The target is a Flavobacteriaceae protein annotated as a possible Smf, a Rossmann fold nucleotide-binding protein, and the sequence used here may be just one of its domains. The site is largely helical, with adjoining loops and a little strand, and mixes hydrophobic side chains with polar and charged ones. The binder is an antibody Fv. Nothing here comes from experiment: every structure and every effect on binding is a computed prediction.

Target sequence: MQDAQKTAIQKQLFVELDTTEKVIYNYLKENEKQQLDIIAINCNLPIFKVAGILLNMELKGVVRPLPGKLFEIL

Starting antibody: VH: QVQLQQSGPEVVKPGASVKMSCKASGYILTKYPLHWVRQKPGQGLDWIGYIFKRYDLLDYDEKFKGKATLTSDTSTSTAYMELSSLRSEDTAVYYCARFPVLENEDDESDYWGQGTLVTVSS VL: DIVMTQSPDSLAVSLGERVTMNCKSSQSLYLPNGGETSVAWYQQKPGQSPKLLIYWASILQSGVPDRFSGSGSGTDFTLTISSVQAEDVAVYYCQQEARHVTFGGGTKLEIK

Predicted structure:
């Protein structure tokens, strides 16, 4: 079960991510939880676009919001 | 069906203010950025700013700071833009719009209001 | 802010001709991580609101005829109509969303 559970968690995202969602996902994977403004700066996307993309990723179960406009990978 | 319904035309004198509305239906207004765009007669599209209430985000193009004020009312699903100190060069059609965010989602599209004509005449 | 400069300002073509119009940004619109470029093309007919044709530089919006295509990267972007139809008479605007939002000045398409 541990290897199968890790494999299921690591195979993980059966959700398709588009190219831009992947950019944000990979950023958060590498840098762990990050503030919205910092994500926008480092992904070179406007804050309103990043916020909309993150909301959709949240609805897909890919990220979760934390207090202070922080986001992290699930 | 997603719709953005804007308030009717306004005729005002120089120096006045006007507050126009954009009522959203078919989606939750506060969960998407809402943009405002100006189009002067016979001219192109000119971005004013956006409001994204879910995250308390608000920003303006530099030339509209102090001129335009964006707000929204969650209980009525209505966004507002107030333009102050109007002059004749502010005569234009003003649109509210929702731009697409994602690449490949079933209902991802642009949505525009029908526009609000503001005429500033002496 | 990023300036989007469109060319030509207007053009007149015969039905069925291939049309290319250009949009140039004042700064590179490449994303640092190789992501897609947030550039869109809109069509506006007289008395109507704008209508999306292309977003993310090259993705065709659902319901838009496949004679429309977009391409480009960096600073140079192109909208192509492979075979112009009478209903394509409009003004076309490019838009960037990388830094705030900026529209180009427009290209007016007419049928001669």

Numbering is sequential along each chain. H: and L: mark heavy- and light-chain residues, and residues without a prefix belong to the target. Initially, H:P33, H:H35, H:Y50 and L:V101 gather around F48, while L:E97 forms a salt bridge with K49. CDR-H2 lies over A51, CDR-H3 reaches from G52 to D18, and CDR-L1 meets the loop around N44. Each mutant is compared with the parent sequence, meaning the best design up to that point.

The first mutant, H:E105S, is about as likely to bind as the parent sequence, by the model. This CDR-H3 glutamate only grazes N56 and K60, and serine makes no lasting contact. Light-chain contacts with T19 and N44 also lapse without evident cost. The substitution is not kept.

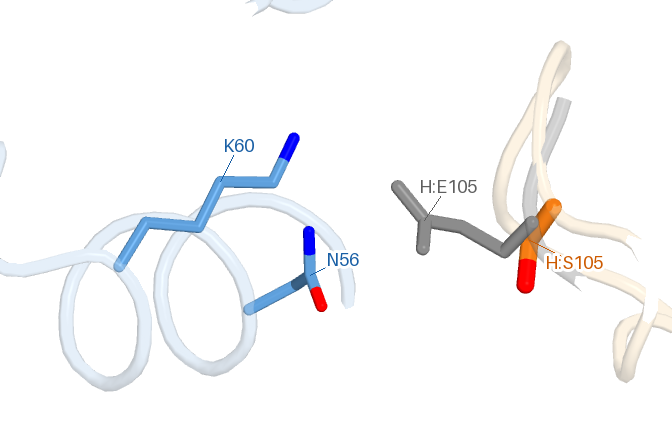
H:E105S beside N56 and K60, with the old side chain in gray, the new one in orange and target residues in blue. Here and below, any dashes link polar atoms that lie close in one sampled model; only those that persist from model to model count as bonds in the text.

H:E103T also leaves the predicted chance of binding unchanged. The CDR-H3 glutamate hydrogen-bonds to the T19 backbone but brings its negative charge close to D18. Threonine gives up the T19 contact, removes the repulsion and adds a hydrogen bond to D18, so gains and losses may cancel. Both residues make a backbone hydrogen bond to D18. Glutamate stays.

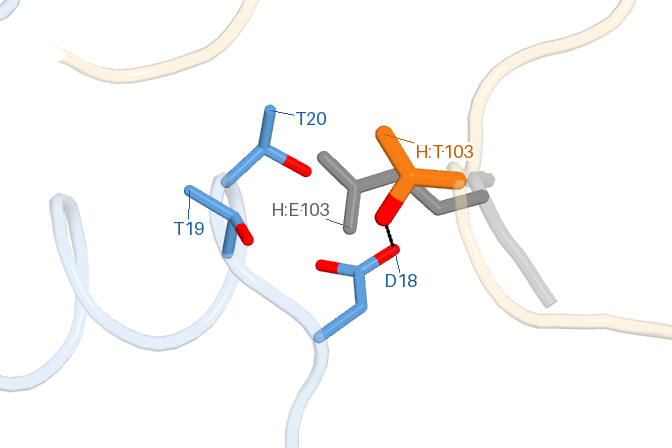
H:E103T with D18, T19 and T20.

With H:P100G, the model finds binding less likely. The CDR-H3 proline hydrogen-bonds to K49 through its backbone, whereas the mutant cannot be placed reliably on the target. Glycine has the same carbonyl, so the likelier loss is the rigidity with which the proline ring positions it. The substitution is discarded.

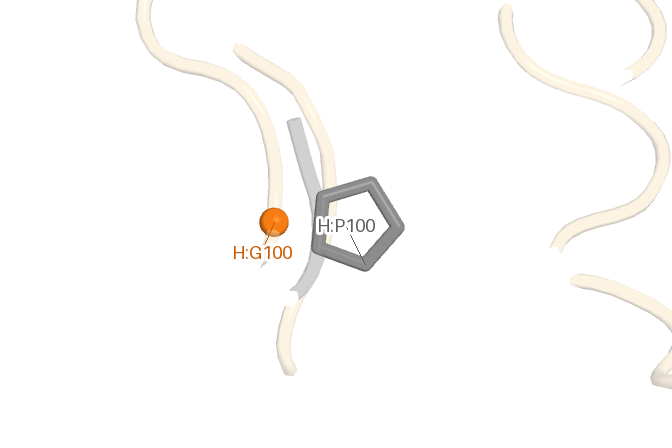
H:P100G, with no target residue near enough to be drawn.

H:L102F makes no appreciable difference to predicted binding. Leucine, in CDR-H3, rests against I53 and N56, and phenylalanine keeps both while reaching G52. There appears to be room for a larger hydrophobic group but little reward for it, and leucine is retained.

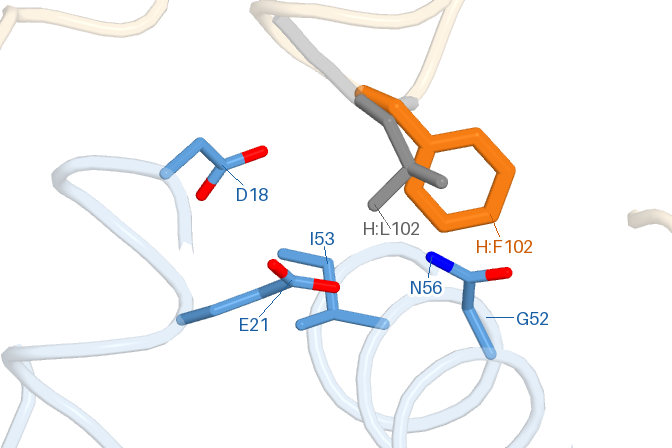
H:L102F among D18, E21, G52, I53 and N56.

The double mutant H:Y55F + L:S38N is more likely to bind, by the model. In CDR-H2, phenylalanine preserves the tyrosine's contacts with A51 and F71 and its backbone hydrogen bond to K69, and adds L55. A ring without a hydroxyl plausibly suits this nonpolar patch. In CDR-L1, serine brushes K49, and asparagine also skims L45 and P46. Elsewhere, L:P32 gains contact with V23. Neither substitution is tested alone, and both enter the parent sequence.

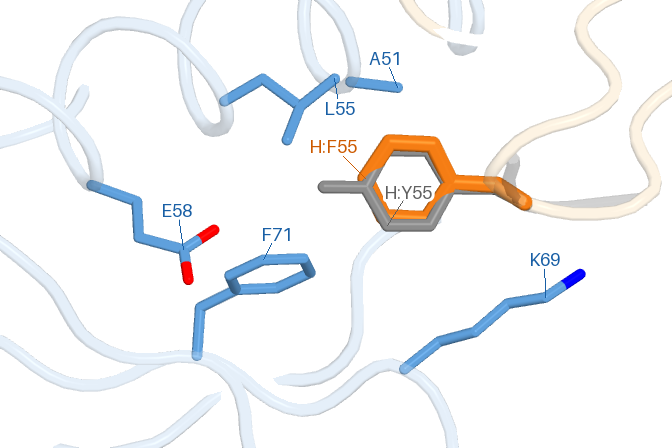
H:Y55F with A51, L55, E58, K69 and F71.

L:P32S lowers the modelled likelihood of binding. The CDR-L1 proline lies against V23 and C43, but serine holds only C43, leaving V23 to neighbouring L:N33. In this version of the loop, serine seems to offer nothing in exchange for the lost nonpolar contact. It is not adopted.

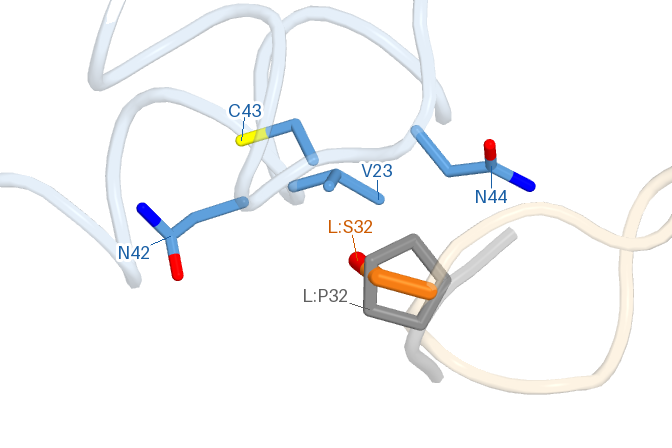
L:P32S near V23, N42, C43 and N44.

For H:V101I, the model predicts that binding is more likely. Valine in CDR-H3 sits against G52 and I53, and isoleucine extends to K49 as well, although H:L102 slips off I53. Glycine leaves a helix surface open to close approach, and the extra carbon probably fills that space more fully. Isoleucine is carried forward.

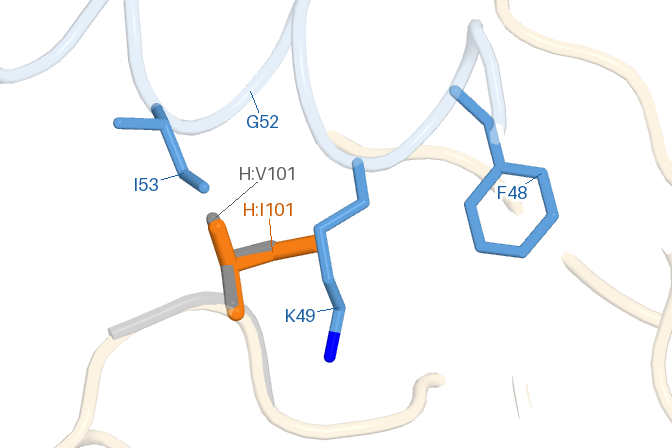
H:V101I against F48, K49, G52 and I53.

H:L57Q + H:N104G is far less likely to bind in the prediction. Beforehand, the CDR-H2 leucine touches I47 and the CDR-H3 asparagine only brushes D18. Afterwards, the model finds no dependable arrangement for the complex. A polar amide may suit I47 poorly, and glycine may loosen CDR-H3, but the effects cannot be separated. Both are dropped.

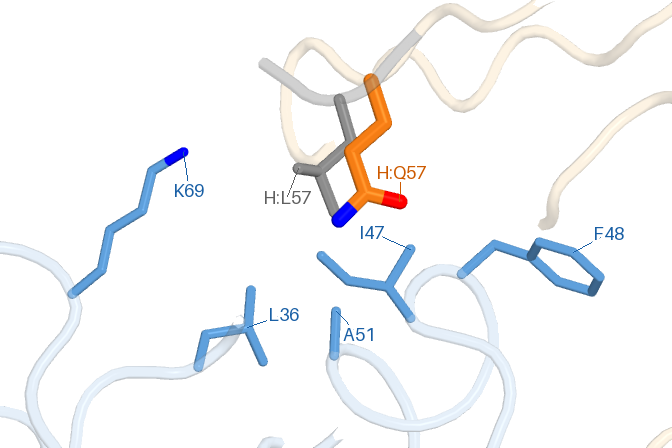
H:L57Q with L36, I47, F48, A51 and K69.

The model rates H:E103P + L:G34T less likely to bind. Proline loses the glutamate's hydrogen bonds to D18 and T19 and has no persistent contact of its own. Threonine reaches T20 and V23, which the CDR-L1 glycine did not, but its loop loses contacts with C43, N44 and L45. The parent sequence stands.

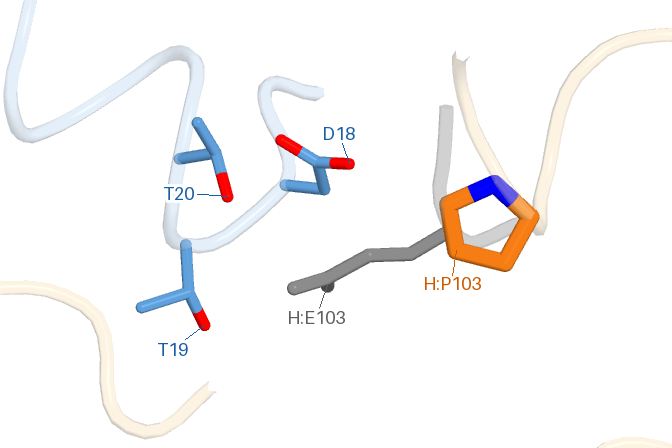
H:E103P beside D18, T19 and T20.

H:E103P alone likewise makes predicted binding less likely, so the threonine is not needed for a decline. Proline touches D18 but forms neither of the glutamate's hydrogen bonds, and CDR-L1 again loses contacts with C43 and N44. Since threonine is tolerated at H:103, the missing carboxylate is an unlikely cause. More probably, proline's lack of a backbone NH, or its constrained geometry, spoils the bond to D18. It is rejected.

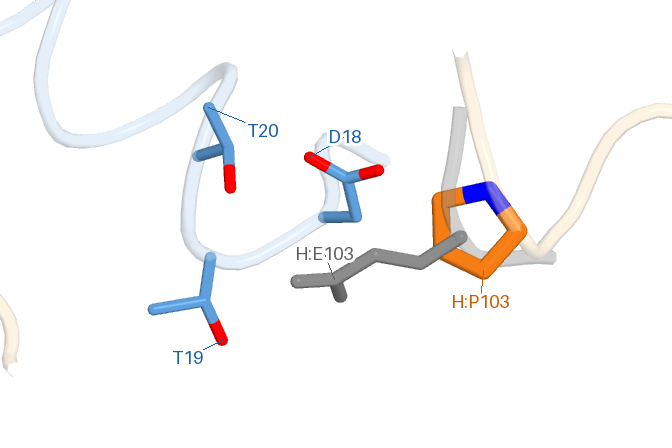
H:E103P as a single substitution, with D18, T19 and T20.

L:L31V gives a mutant that is more likely to bind, according to the model. Leucine and valine both contact V23 and L45, so the side-chain contacts do not explain the gain. The shorter, β-branched residue may let CDR-L1 settle differently, since L:S28 and L:N33 gain backbone hydrogen bonds to N44 and N26, respectively. H:L102 also reaches D18. Valine joins the parent sequence.

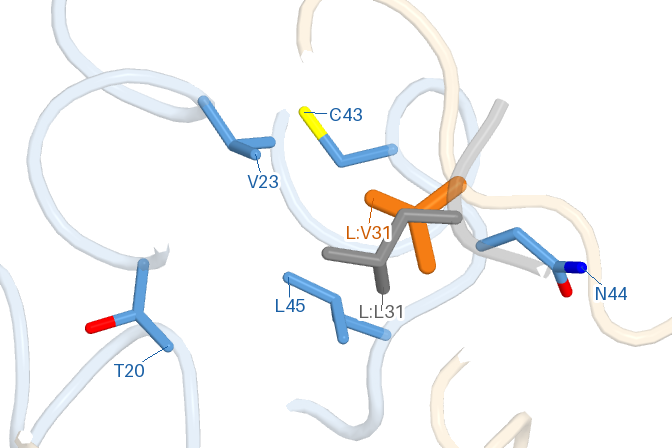
L:L31V among T20, V23, C43, N44 and L45.

After H:H35Y, binding is much less likely by the model. The CDR-H1 histidine helps enclose F48, but tyrosine fails to hold any target contact. H:K31 also leaves L55, H:L102 leaves D18, and H:P100 loses its bond to K49. Such widespread losses suggest that the larger ring crowds the pocket and shifts the target. Histidine remains.

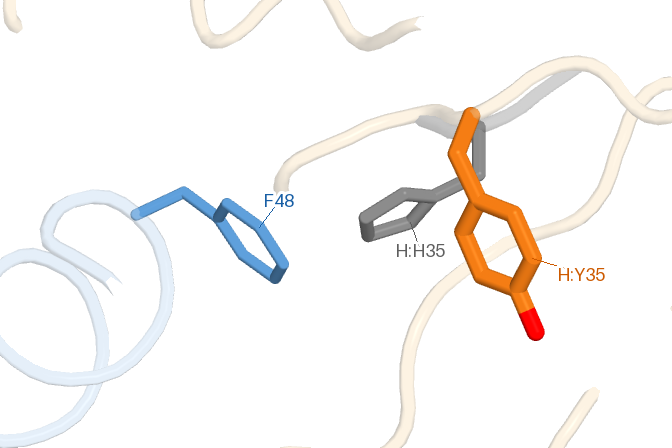
H:H35Y next to F48.

L:P32S + L:E36L raises the predicted likelihood of binding. Serine keeps the proline's contact with C43 and adds a hydrogen bond between the two backbones, plausibly through the NH that proline lacks. Leucine, also in CDR-L1, touches both T19 and T20, where glutamate met only T19. The bond from L:N33 to N26 is lost.

Serine was unfavorable earlier, but the parent sequence has since acquired L:V31, and its proline no longer touches V23. The reversal could reflect that altered setting, the accompanying leucine, or both. The pair is carried forward.

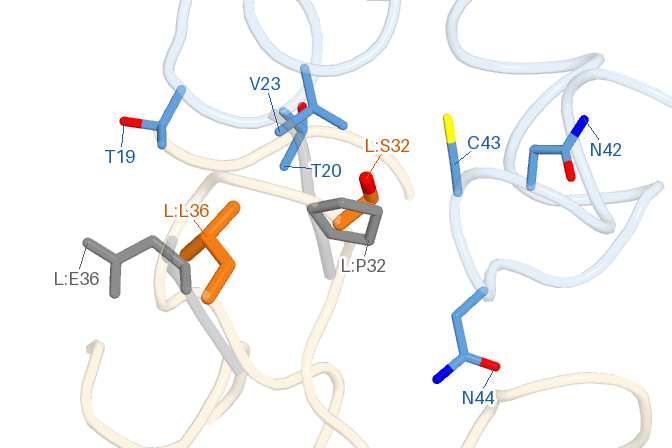
L:P32S + L:E36L with T19, T20, V23, N42, C43 and N44.

Tested in this new background, H:E103P is less likely to bind, by the model. Proline rests against D18 and T20 but forfeits the glutamate's hydrogen bonds to D18 and T19, while H:E105 brings its own negative charge near D18. Simple contact apparently cannot replace the backbone bond, and glutamate is kept.

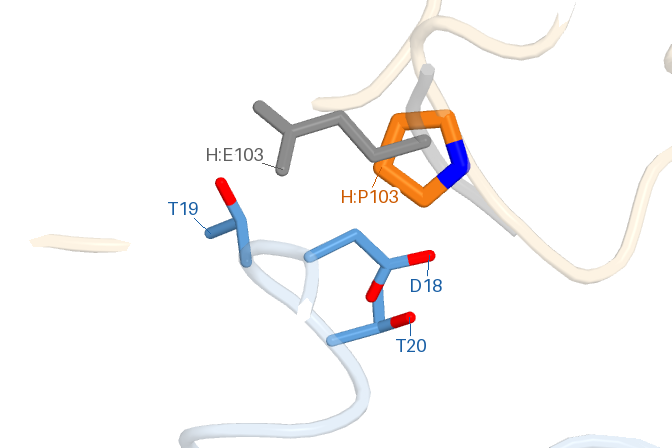
H:E103P in the updated parent sequence, with D18, T19 and T20.

The prediction for H:D106P + L:Y30K is essentially level with that for the parent sequence. Neither aspartate nor proline at this CDR-H3 position engages the target. In CDR-L1, tyrosine and lysine both bond to N44 through the backbone, which may explain why such different side chains serve. The pair is set aside.

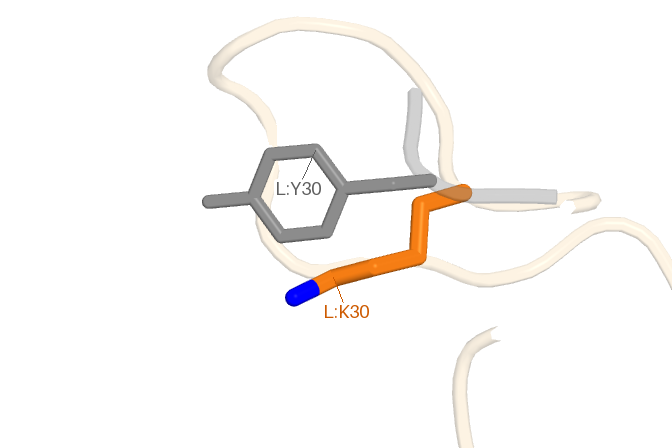
L:Y30K, with no target residue within drawing range.

By the model, H:R54Y + H:N104D + L:Y30K is more likely to bind. In CDR-H2, tyrosine keeps the arginine's contact with L55 but gives up its salt bridge to E58, and H:F52 trades F48 for L55. Aspartate sits more firmly against D18 than asparagine did, despite the like charges, and lysine preserves the backbone bond to N44. More aromatic cover for L55 may help, but the contacts do not clearly explain the gain, and no substitution can be singled out. All three are kept.

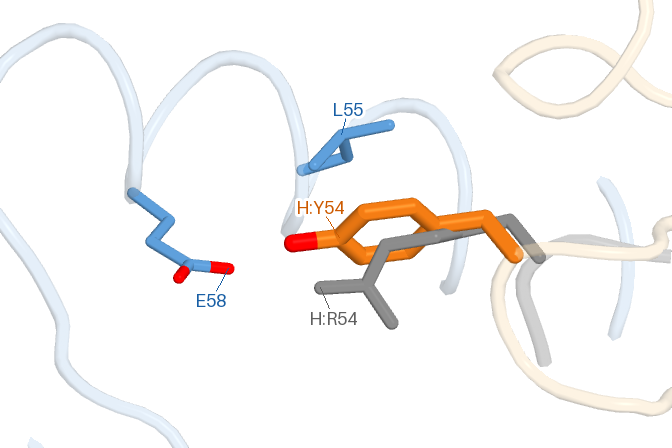
H:R54Y beside L55 and E58.

H:F52L + H:F55V + H:L57N makes binding far less likely in the model. Leucine at H:52 loses G52 and L55 and merely skims F48 and A51. Valine keeps A51 and the backbone bond to K69 and picks up L36, but loses L55 and F71. Asparagine leaves L36 and hardly reaches I47. A new hydrogen bond from H:Y54 to E58 does not compensate. Together, the substitutions probably strip too much hydrophobic surface from CDR-H2, and none is retained.

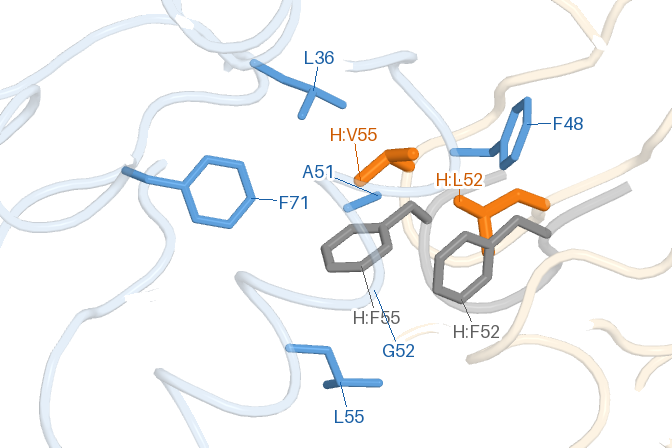
H:F52L + H:F55V with L36, F48, A51, G52, L55 and F71.

The best design therefore combines H:R54Y + H:Y55F + H:V101I + H:N104D with L:Y30K + L:L31V + L:P32S + L:E36L + L:S38N. The model places it confidently and rates it far more likely to bind than the starting antibody.

Final antibody: VH: QVQLQQSGPEVVKPGASVKMSCKASGYILTKYPLHWVRQKPGQGLDWIGYIFKYFDLLDYDEKFKGKATLTSDTSTSTAYMELSSLRSEDTAVYYCARFPILEDEDDESDYWGQGTLVTVSS VL: DIVMTQSPDSLAVSLGERVTMNCKSSQSLKVSNGGLTNVAWYQQKPGQSPKLLIYWASILQSGVPDRFSGSGSGTDFTLTISSVQAEDVAVYYCQQEARHVTFGGGTKLEIK

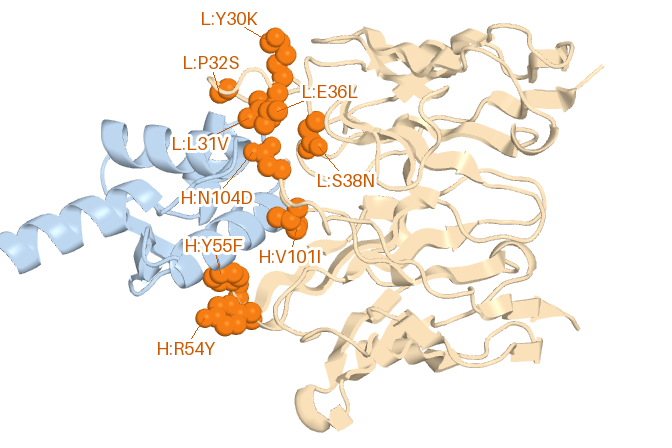
The whole final complex, with the target in pale blue, the antibody in pale orange and side chains that differ from the start as orange spheres.

For this target, the predictions favor broad hydrophobic cover of the helical surface from I47 to L55, bordered by backbone hydrogen bonds. F48 is enclosed by H:P33, H:H35, H:Y50 and L:V101, and K49 is held by L:E97 and the backbone of H:P100. Isoleucine at H:101 suits the surface around G52 and I53, with leucine or phenylalanine beside it at H:102. Aromatic rings at H:52, H:54 and H:55 cover L55 and its surroundings, and leucine at H:57 meets L36 and I47.

At the borders, H:103 needs a residue able to bond to D18 through its backbone, such as glutamate or threonine. Valine at L:31 fits against V23 and L45, and serine at L:32 is favored in the company of that valine and leucine at L:36. The E58 salt bridge appears dispensable, and nearby acids are tolerated at D18. The predictions argue against tyrosine at H:35, glycine at H:100 and proline at H:103, and against combinations that shrink the CDR-H2 rings or put a polar side chain at H:57.